The target was an ATP/GTP-binding protein from Propionibacteriales, possibly a single domain of it.

Target sequence: MRTLVAQLKVPQPEIHVGPDPSVNEWNMAVVGLPLWLWTDAPRERNTSASGGGITIDINARLDSIAYDMGDGNQVVCADWTPRPTQVSPVDAPSPTCGYTYQRPSLPRGDYTVTATARWTAHWSALGYSGSVPLSSTASRDLPVGELQAVVRR

Starting binder sequence: NPELTEEQRNEIKSHIMEQLGEGVNVDKISVEEAQDKLQEQQAFARSFREEVDRKNGPESWRQVARDLEEFAREFKGRVRAAEERERERERRQ

The predicted pose of the binder on its target:
Amino acid sequence: MRTLVAQLKVPQPEIHVGPDPSVNEWNMAVVGLPLWLWTDAPRERNTSASGGGITIDINARLDSIAYDMGDGNQVVCADWTPRPTQVSPVDAPSPTCGYTYQRPSLPRGDYTVTATARWTAHWSALGYSGSVPLSSTASRDLPVGELQAVVRR
Amino acid sequence: NPELTEEQRNEIKSHIMEQLGEGVNVDKISVEEAQDKLQEQQAFARSFREEVDRKNGPESWRQVARDLEEFAREFKGRVRAAEERERERERRQ
């Protein structure tokens, strides 16, 4: 009897940004306002099968996400925190994973943000074992603009 | 370092191949997804070969390594054909 727990395929890291342009009052990310970056992708994937007197295990963990922010800069995060609906102060940076743009993309267009999830998978069978680096990517467009004197005390 | 029986050899390669996309129809997924699957297969085949080499594994283990490498190579051919079909569609548009 074979027992398969999950597919090995590492999921693409859906990119979440807060404050999200799709729902905020400006319809954009704001230059100078710290953004929070996170994903809902799982941190582990495991499969196991037994048959023919042997067991084969494959276990993968999500190590980090590297973000190309589209403006020439990169952020590498080993952990992340979804932005709460209410944040005090409103410009509080993420405790784990964030980025603050210094230049707008608008009116020219959007930045393209590309996330690369880096995984390590470990396999084992009958005393043989190894590690395999795996990756997956996702992208989203992100409008970034300026506001007058956004900062408050 | 014992040899694998034929049954054990088949079980190891069948499980790994199934997890790495045996039977996947490359025309039912995006080219990008197929390329990602190919990268996983190639990385896994390398890791398996390296471990078998490191342990100076017997011929039955080396045959599994070869089978995984051949699986990736055959899948690569299907991915390359899918890439060519996509390029052809783009030229016609």

All structures and binding effects described here were predicted by computation, and none was measured.

The first mutant carried lysine in place of Glu51, in the binder's second helix, and ranked far worse than its parent, the starting design. Glu51 had rested against target Trp123, Tyr128 and Ser129 and hydrogen-bonded to the Ser129 backbone. With lysine, no reliable binding geometry emerged, perhaps because the charge was reversed and a hydrogen-bond acceptor removed.

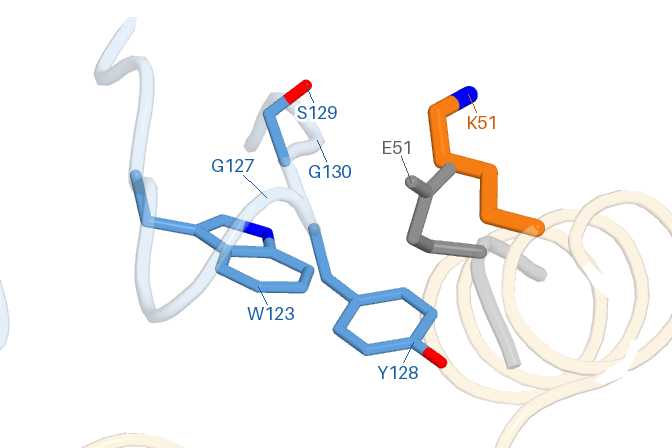
Lysine (orange) in place of binder Glu51 (gray), with target residues including Trp123, Tyr128 and Ser129 in blue. Here and below, any dashes link polar atoms that lie close in one sampled model; a bond that most other predictions lack is treated as absent in the text.

Phenylalanine in place of Val52, also in helix 2, weakened the modelled interaction. Valine had touched target Tyr128, and the ring reached Trp123 as well. Despite new contacts near the binder's N-terminus, its Glu11 lost target Ile54 and its Gln19 lost target Ile58, suggesting that the added bulk displaced helix 1.

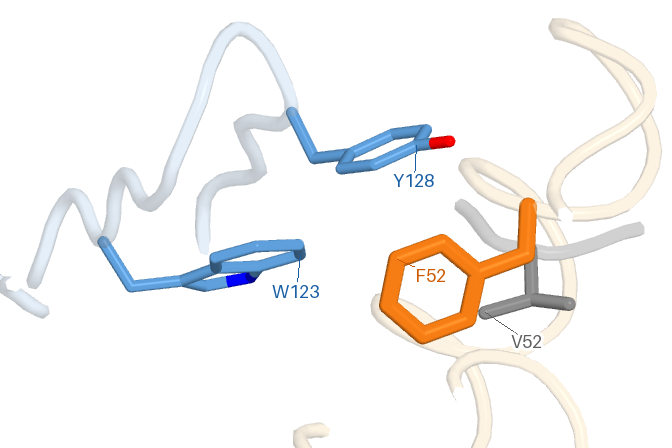
Phenylalanine in place of binder Val52, with target Trp123 and Tyr128.

Isoleucine in place of Leu4, in the N-terminal loop, together with phenylalanine in place of Glu33, in helix 2, was predicted to destabilize the complex greatly. Either residue at position 4 only grazed target Leu126, while position 33 traded a salt bridge to target Lys9 for simple packing. The lost charge pair was a plausible cause, but neither edit was tested alone.

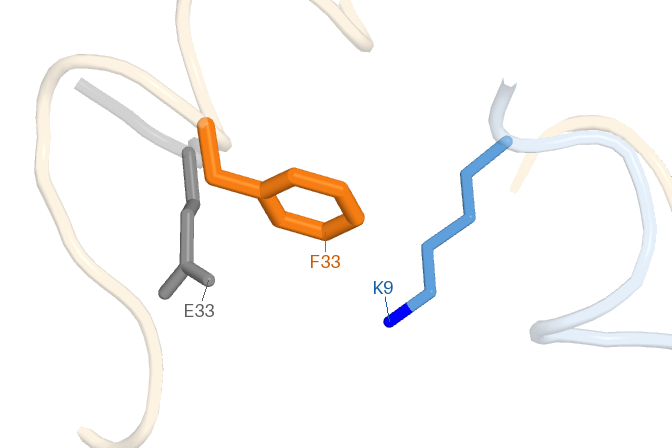
Phenylalanine in place of binder Glu33, with target Lys9.

With phenylalanine in place of Trp61, in helix 3, the mutant ranked worse. Tryptophan had spanned target Leu126 and Tyr128, whereas the smaller ring reached only Tyr128. Binder Ile12 picked up Leu126, but this apparently did not make up for the broad indole surface.

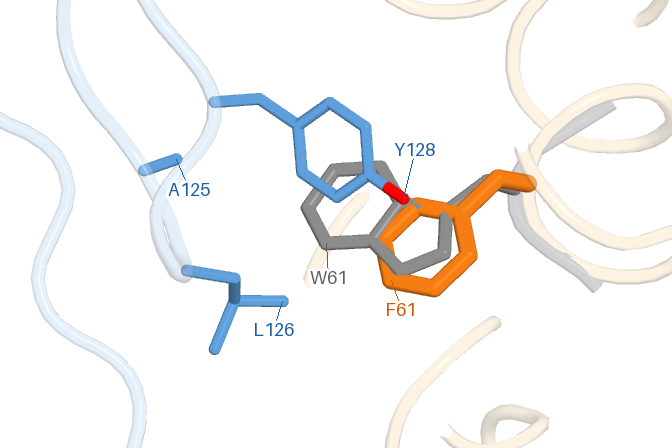
Phenylalanine in place of binder Trp61, with target Ala125, Leu126 and Tyr128.

Leucine in place of Lys55, in helix 2, made the modelled interaction much weaker. Lysine had lain against target Tyr128, and the mutant could not be placed on the target with confidence. A shorter, branched side chain may have fitted poorly beside that ring.

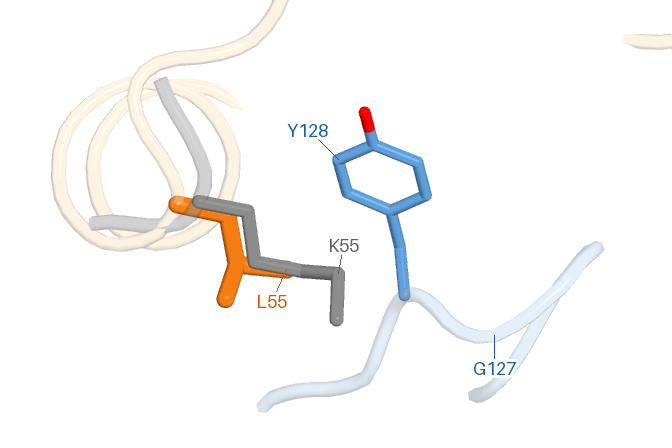
Leucine in place of binder Lys55, with target Gly127 and Tyr128.

Leucine in place of Glu11, in helix 1, was predicted to stabilize the complex. Glutamate had touched target Gly51 and Ile54; leucine kept both and added Ala49, Ser50 and Ile56. This largely nonpolar patch probably suited a hydrocarbon better than a carboxylate, which is costly to take out of water. Binder Glu7 and Gln8 also gained hydrogen bonds to the backbone of target Gly52, although binder Glu18 lost its salt bridge to target Arg2. This mutant became the parent.

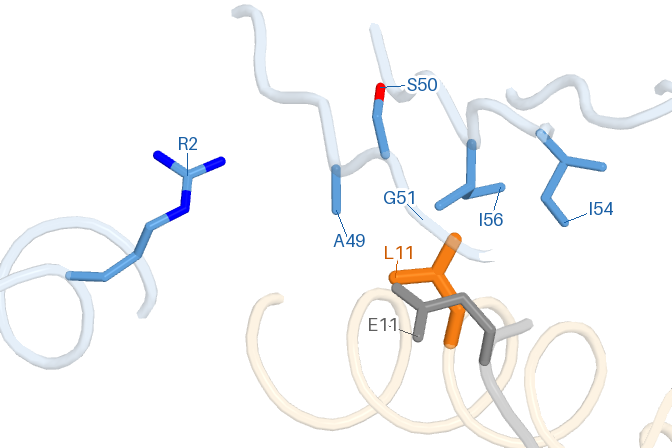
Leucine in place of binder Glu11, with target Ala49, Ser50, Gly51, Ile54 and Ile56.

The next mutant combined glutamine in place of Glu32, in helix 2, with serine in place of Pro58, in the following loop, and ranked better. Gln32 settled against target Thr137, which glutamate had only brushed, while position 58 stayed at the fringe of target Tyr128. Binder Asp36 gained contact with target Ser136 and a hydrogen bond to the Thr137 backbone. The new contacts clustered near position 32, but the credit could not be divided. Both edits joined Leu11 in the parent.

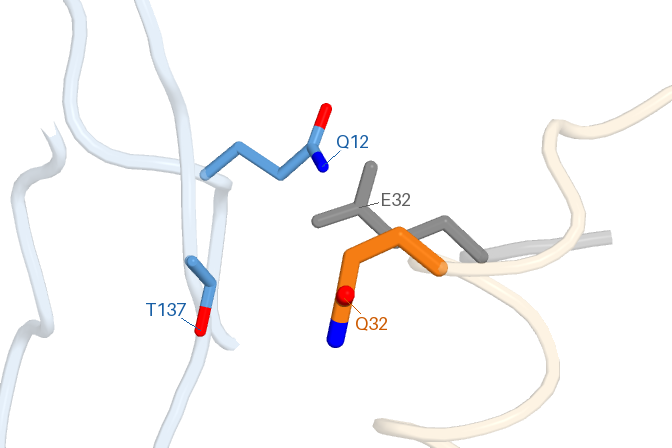
Glutamine in place of binder Glu32, with target Gln12 and Thr137.

Histidine in place of Phe48 and aspartate in place of Glu51, both in helix 2, gave a mutant that ranked far worse. Both original residues had leaned on target Trp123, and no dependable model of the new complex was obtained. A more polar ring, an acid too short to reach target Ser129, or both could have been responsible.

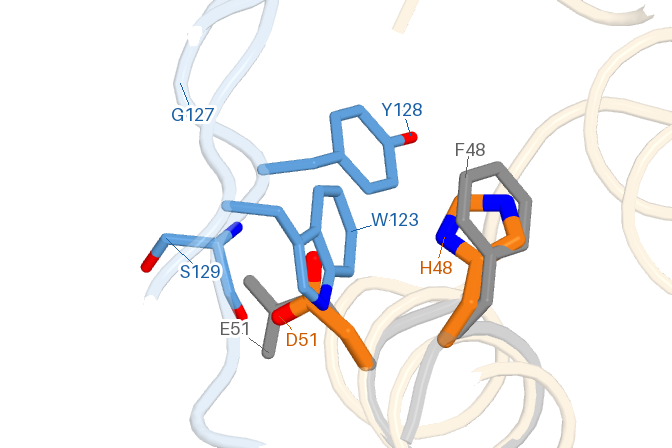
Histidine in place of binder Phe48 and aspartate in place of Glu51, laid onto the parent's pose, with target Trp123, Tyr128 and Ser129.

With methionine in place of both Glu51 in helix 2 and Trp61 in helix 3, the modelled interaction became much weaker. Met51 still touched target Trp123, Tyr128 and Ser129 but lacked the backbone hydrogen bond. Met61 kept target Tyr128 and gave up Ala125 and Leu126. Both losses probably mattered, since single edits at each position had already fared poorly.

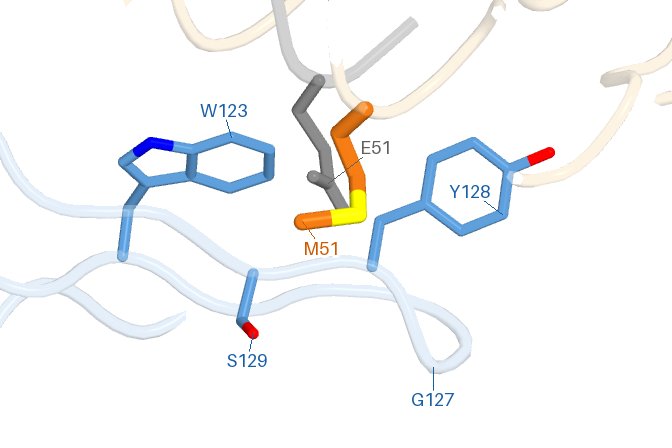
Methionine in place of binder Glu51, with target Trp123, Tyr128 and Ser129.

Leucine in place of Phe48, in helix 2, was predicted to destabilize the complex. Leucine still met target Trp123, but other contacts disappeared, including the hydrogen bond from binder Ser47 to the backbone of target Ser131 and the packing of binder Trp61 against target Ala125. The aromatic ring may have helped seat the binder so that these could form.

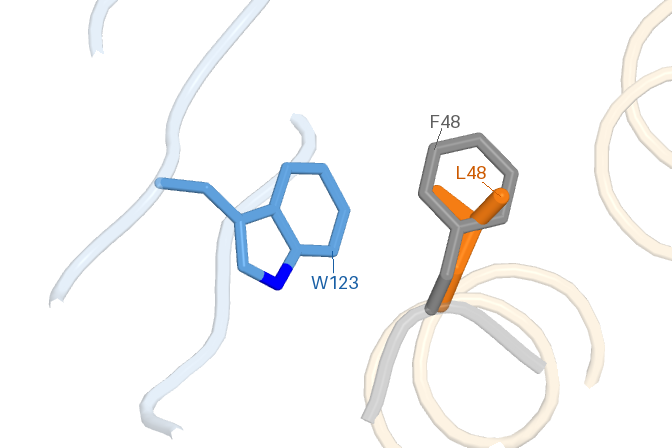
Leucine in place of binder Phe48, with target Trp123.

A mutant with aspartate in place of Leu11, in helix 1, and alanine in place of Glu51, in helix 2, ranked far worse. Asp11 hydrogen-bonded to the backbone of target Gly52 but abandoned the patch that leucine had covered. Ala51 retained only target Trp123, losing Tyr128 and Ser129. Two separate parts of the interface thus lost packing, and their shares of the decline were not resolved.

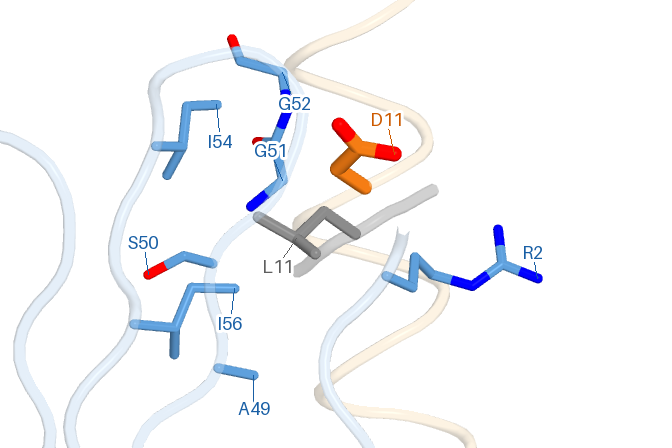
Aspartate in place of binder Leu11, with target Ala49, Gly52, Ile54 and Ile56.

Glycine in place of Ala43, in helix 2, weakened the modelled interaction. Alanine had only skimmed target Val132 and Pro133, and glycine still skimmed Val132, so direct contacts explained little. Binder Asp36, however, lost its hold on target Ser136 and the Thr137 backbone, possibly because glycine loosened the helix.

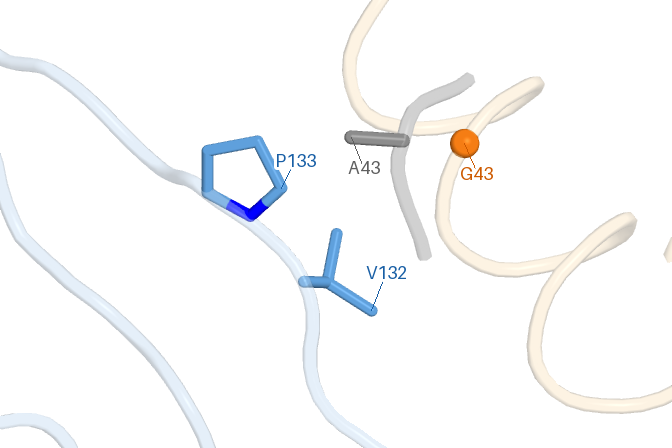
Glycine in place of binder Ala43, with target Val132 and Pro133.

Asparagine in place of Glu40, in helix 2, strengthened the modelled interaction. Glutamate had touched target Val10 and Leu134. Asparagine let go of Val10, kept Leu134 and added a hydrogen bond to the backbone of target Ser135. A short neutral amide, able both to donate and to accept hydrogen bonds, seemed well matched to the exposed backbone of this strand. Asn40 was carried forward in the parent.

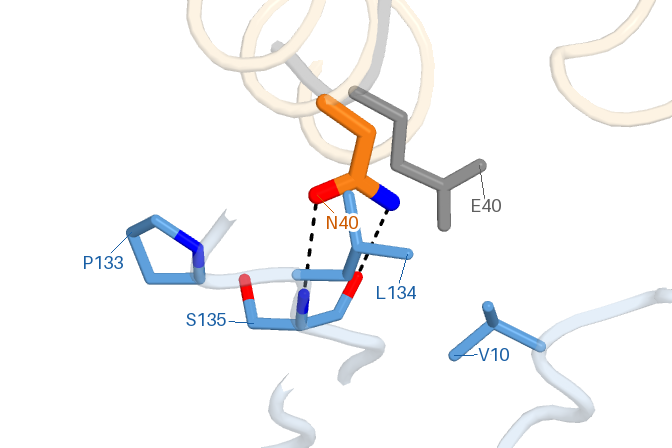
Asparagine in place of binder Glu40, with target Val10, Leu134 and Ser135.

Histidine in place of Glu51 with tyrosine in place of Lys55, a turn apart on helix 2, ranked worse. His51 preserved the contact with target Trp123 and the hydrogen bond to Ser129, but not the contact with Tyr128. Tyr55 found no lasting partner, whereas lysine had touched target Tyr128 and bonded to the Gly127 backbone. Binder Val52 also left Tyr128, so uncovering that ring was a likely cost of the pair.

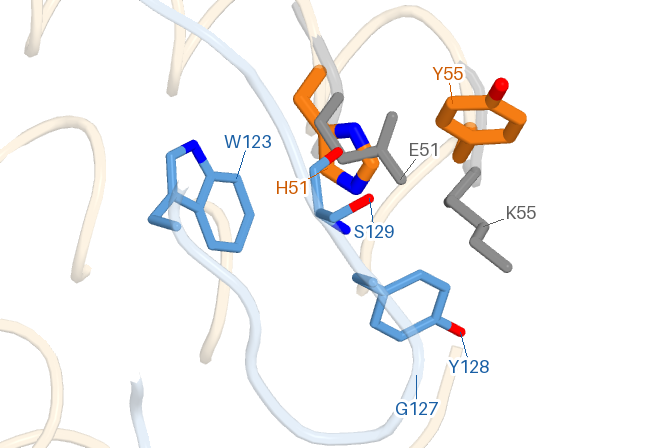
Histidine in place of binder Glu51 and tyrosine in place of Lys55, with target Trp123, Gly127, Tyr128 and Ser129.

Lysine in place of Phe44, in helix 2, was predicted to destabilize the complex. Phenylalanine had nestled among target Ile58, Trp123 and Val132, while lysine reached only Leu134. The charged side chain presumably avoided this hydrophobic cluster and left it unfilled.

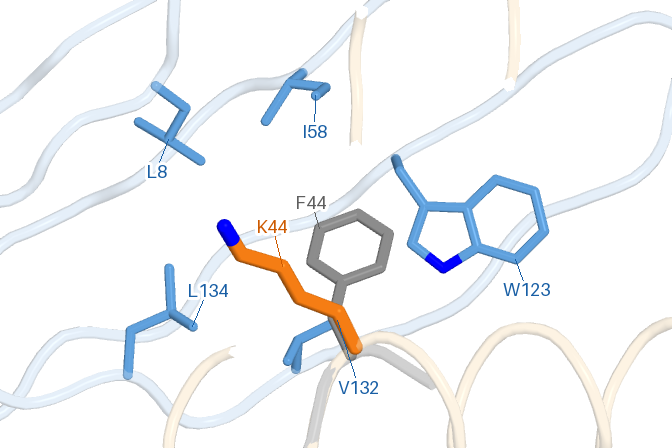
Lysine in place of binder Phe44, with target Ile58, Trp123, Val132 and Leu134.

Tryptophan in place of the same Phe44 left the ranking essentially unchanged. It retained target Ile58, Trp123 and Val132 and extended to Ala121 and Leu134. The site appeared to have room for a larger aromatic ring, but the extra contacts brought no clear predicted gain, and the parent kept phenylalanine.

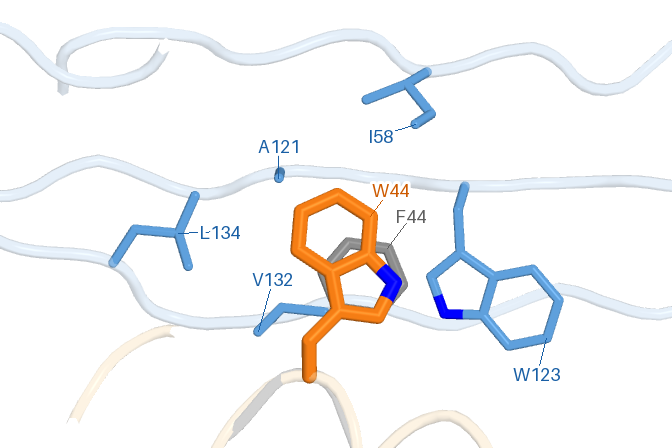
Tryptophan in place of binder Phe44, with target Ile58, Ala121, Trp123, Val132 and Leu134.

With methionine in place of Lys55, in helix 2, the modelled interaction stayed about as strong. Methionine lay against target Tyr128 without lysine's hydrogen bond to the Gly127 backbone. This suggested that a long, unbranched chain mattered more than charge, which would also fit the leucine result, although that came from an earlier parent. Lys55 was retained.

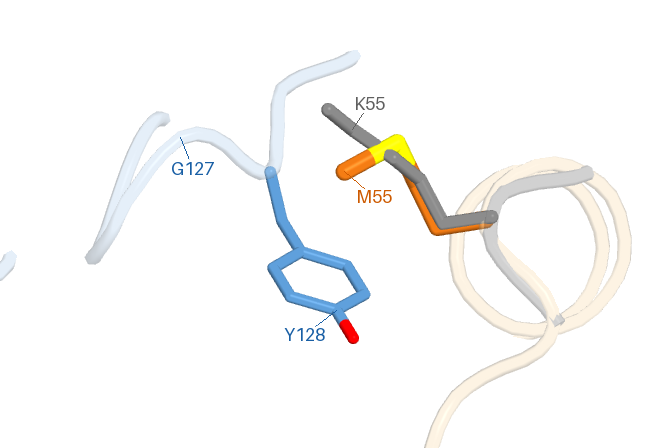
Methionine in place of binder Lys55, with target Gly127 and Tyr128.

Arginine in place of Asn40 and leucine in place of Ala43, both in helix 2, ranked worse together. Arg40 kept target Leu134 and the bond to the Ser135 backbone and also reached Val10, while Leu43, like alanine, hardly met the target. Further along the helix, binder Gln32 and Asp36 lost contacts with target Ser136 and Thr137. One or both larger side chains may have nudged that stretch away from the strand.

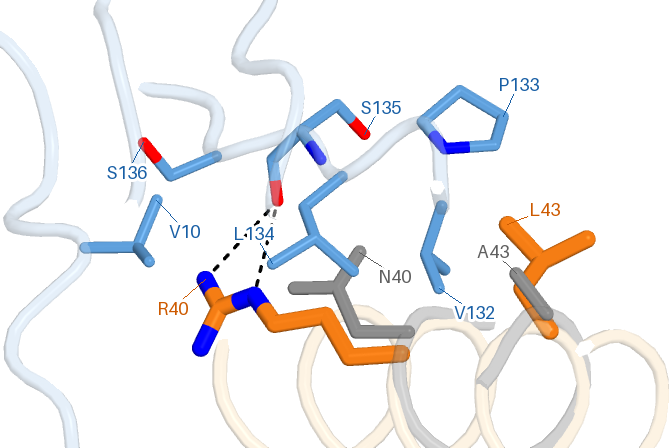
Arginine in place of binder Asn40 and leucine in place of Ala43, with target Val10 and Val132 through Ser136.

The best design overall carried leucine in place of Glu11, glutamine in place of Glu32, asparagine in place of Glu40 and serine in place of Pro58. It ranked far better than the start, and its interface was predicted with confidence.

Final binder sequence: NPELTEEQRNLIKSHIMEQLGEGVNVDKISVQEAQDKLQNQQAFARSFREEVDRKNGSESWRQVARDLEEFAREFKGRVRAAEERERERERRQ

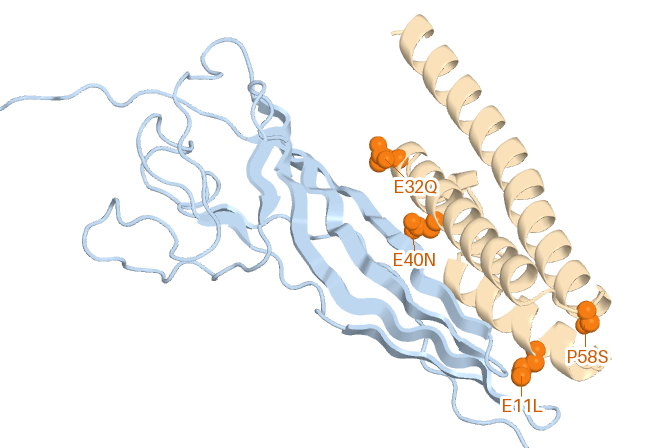
The whole final complex, with the target in pale blue, the binder in pale orange and the side chains that differ from the start as orange spheres.

Taken together, the predictions favored a binder that enclosed target Trp123 and Tyr128. On the binder, this meant an aromatic residue at 44, either phenylalanine or tryptophan, along with phenylalanine at 48, a compact valine at 52, a long unbranched lysine or methionine at 55, and tryptophan at 61. Glutamate at 51 touched both target rings and bonded to the Ser129 backbone, and every mutant that replaced it ranked worse, although most also carried a second edit.

Elsewhere, the predictions favored leucine at binder position 11, over the nonpolar patch around target Ala49, Ile54 and Ile56. Along the target strand from Ser135 to Thr137 they favored polar partners: binder Asn40 and Asp36 for backbone hydrogen bonds, and Gln32, whose benefit was seen only together with Ser58. They disfavored an acid at binder position 11, lysine at 44 or 51, smaller side chains at 48 or 61, a bulky ring at 52, leucine at 55 and glycine within the helix at 43.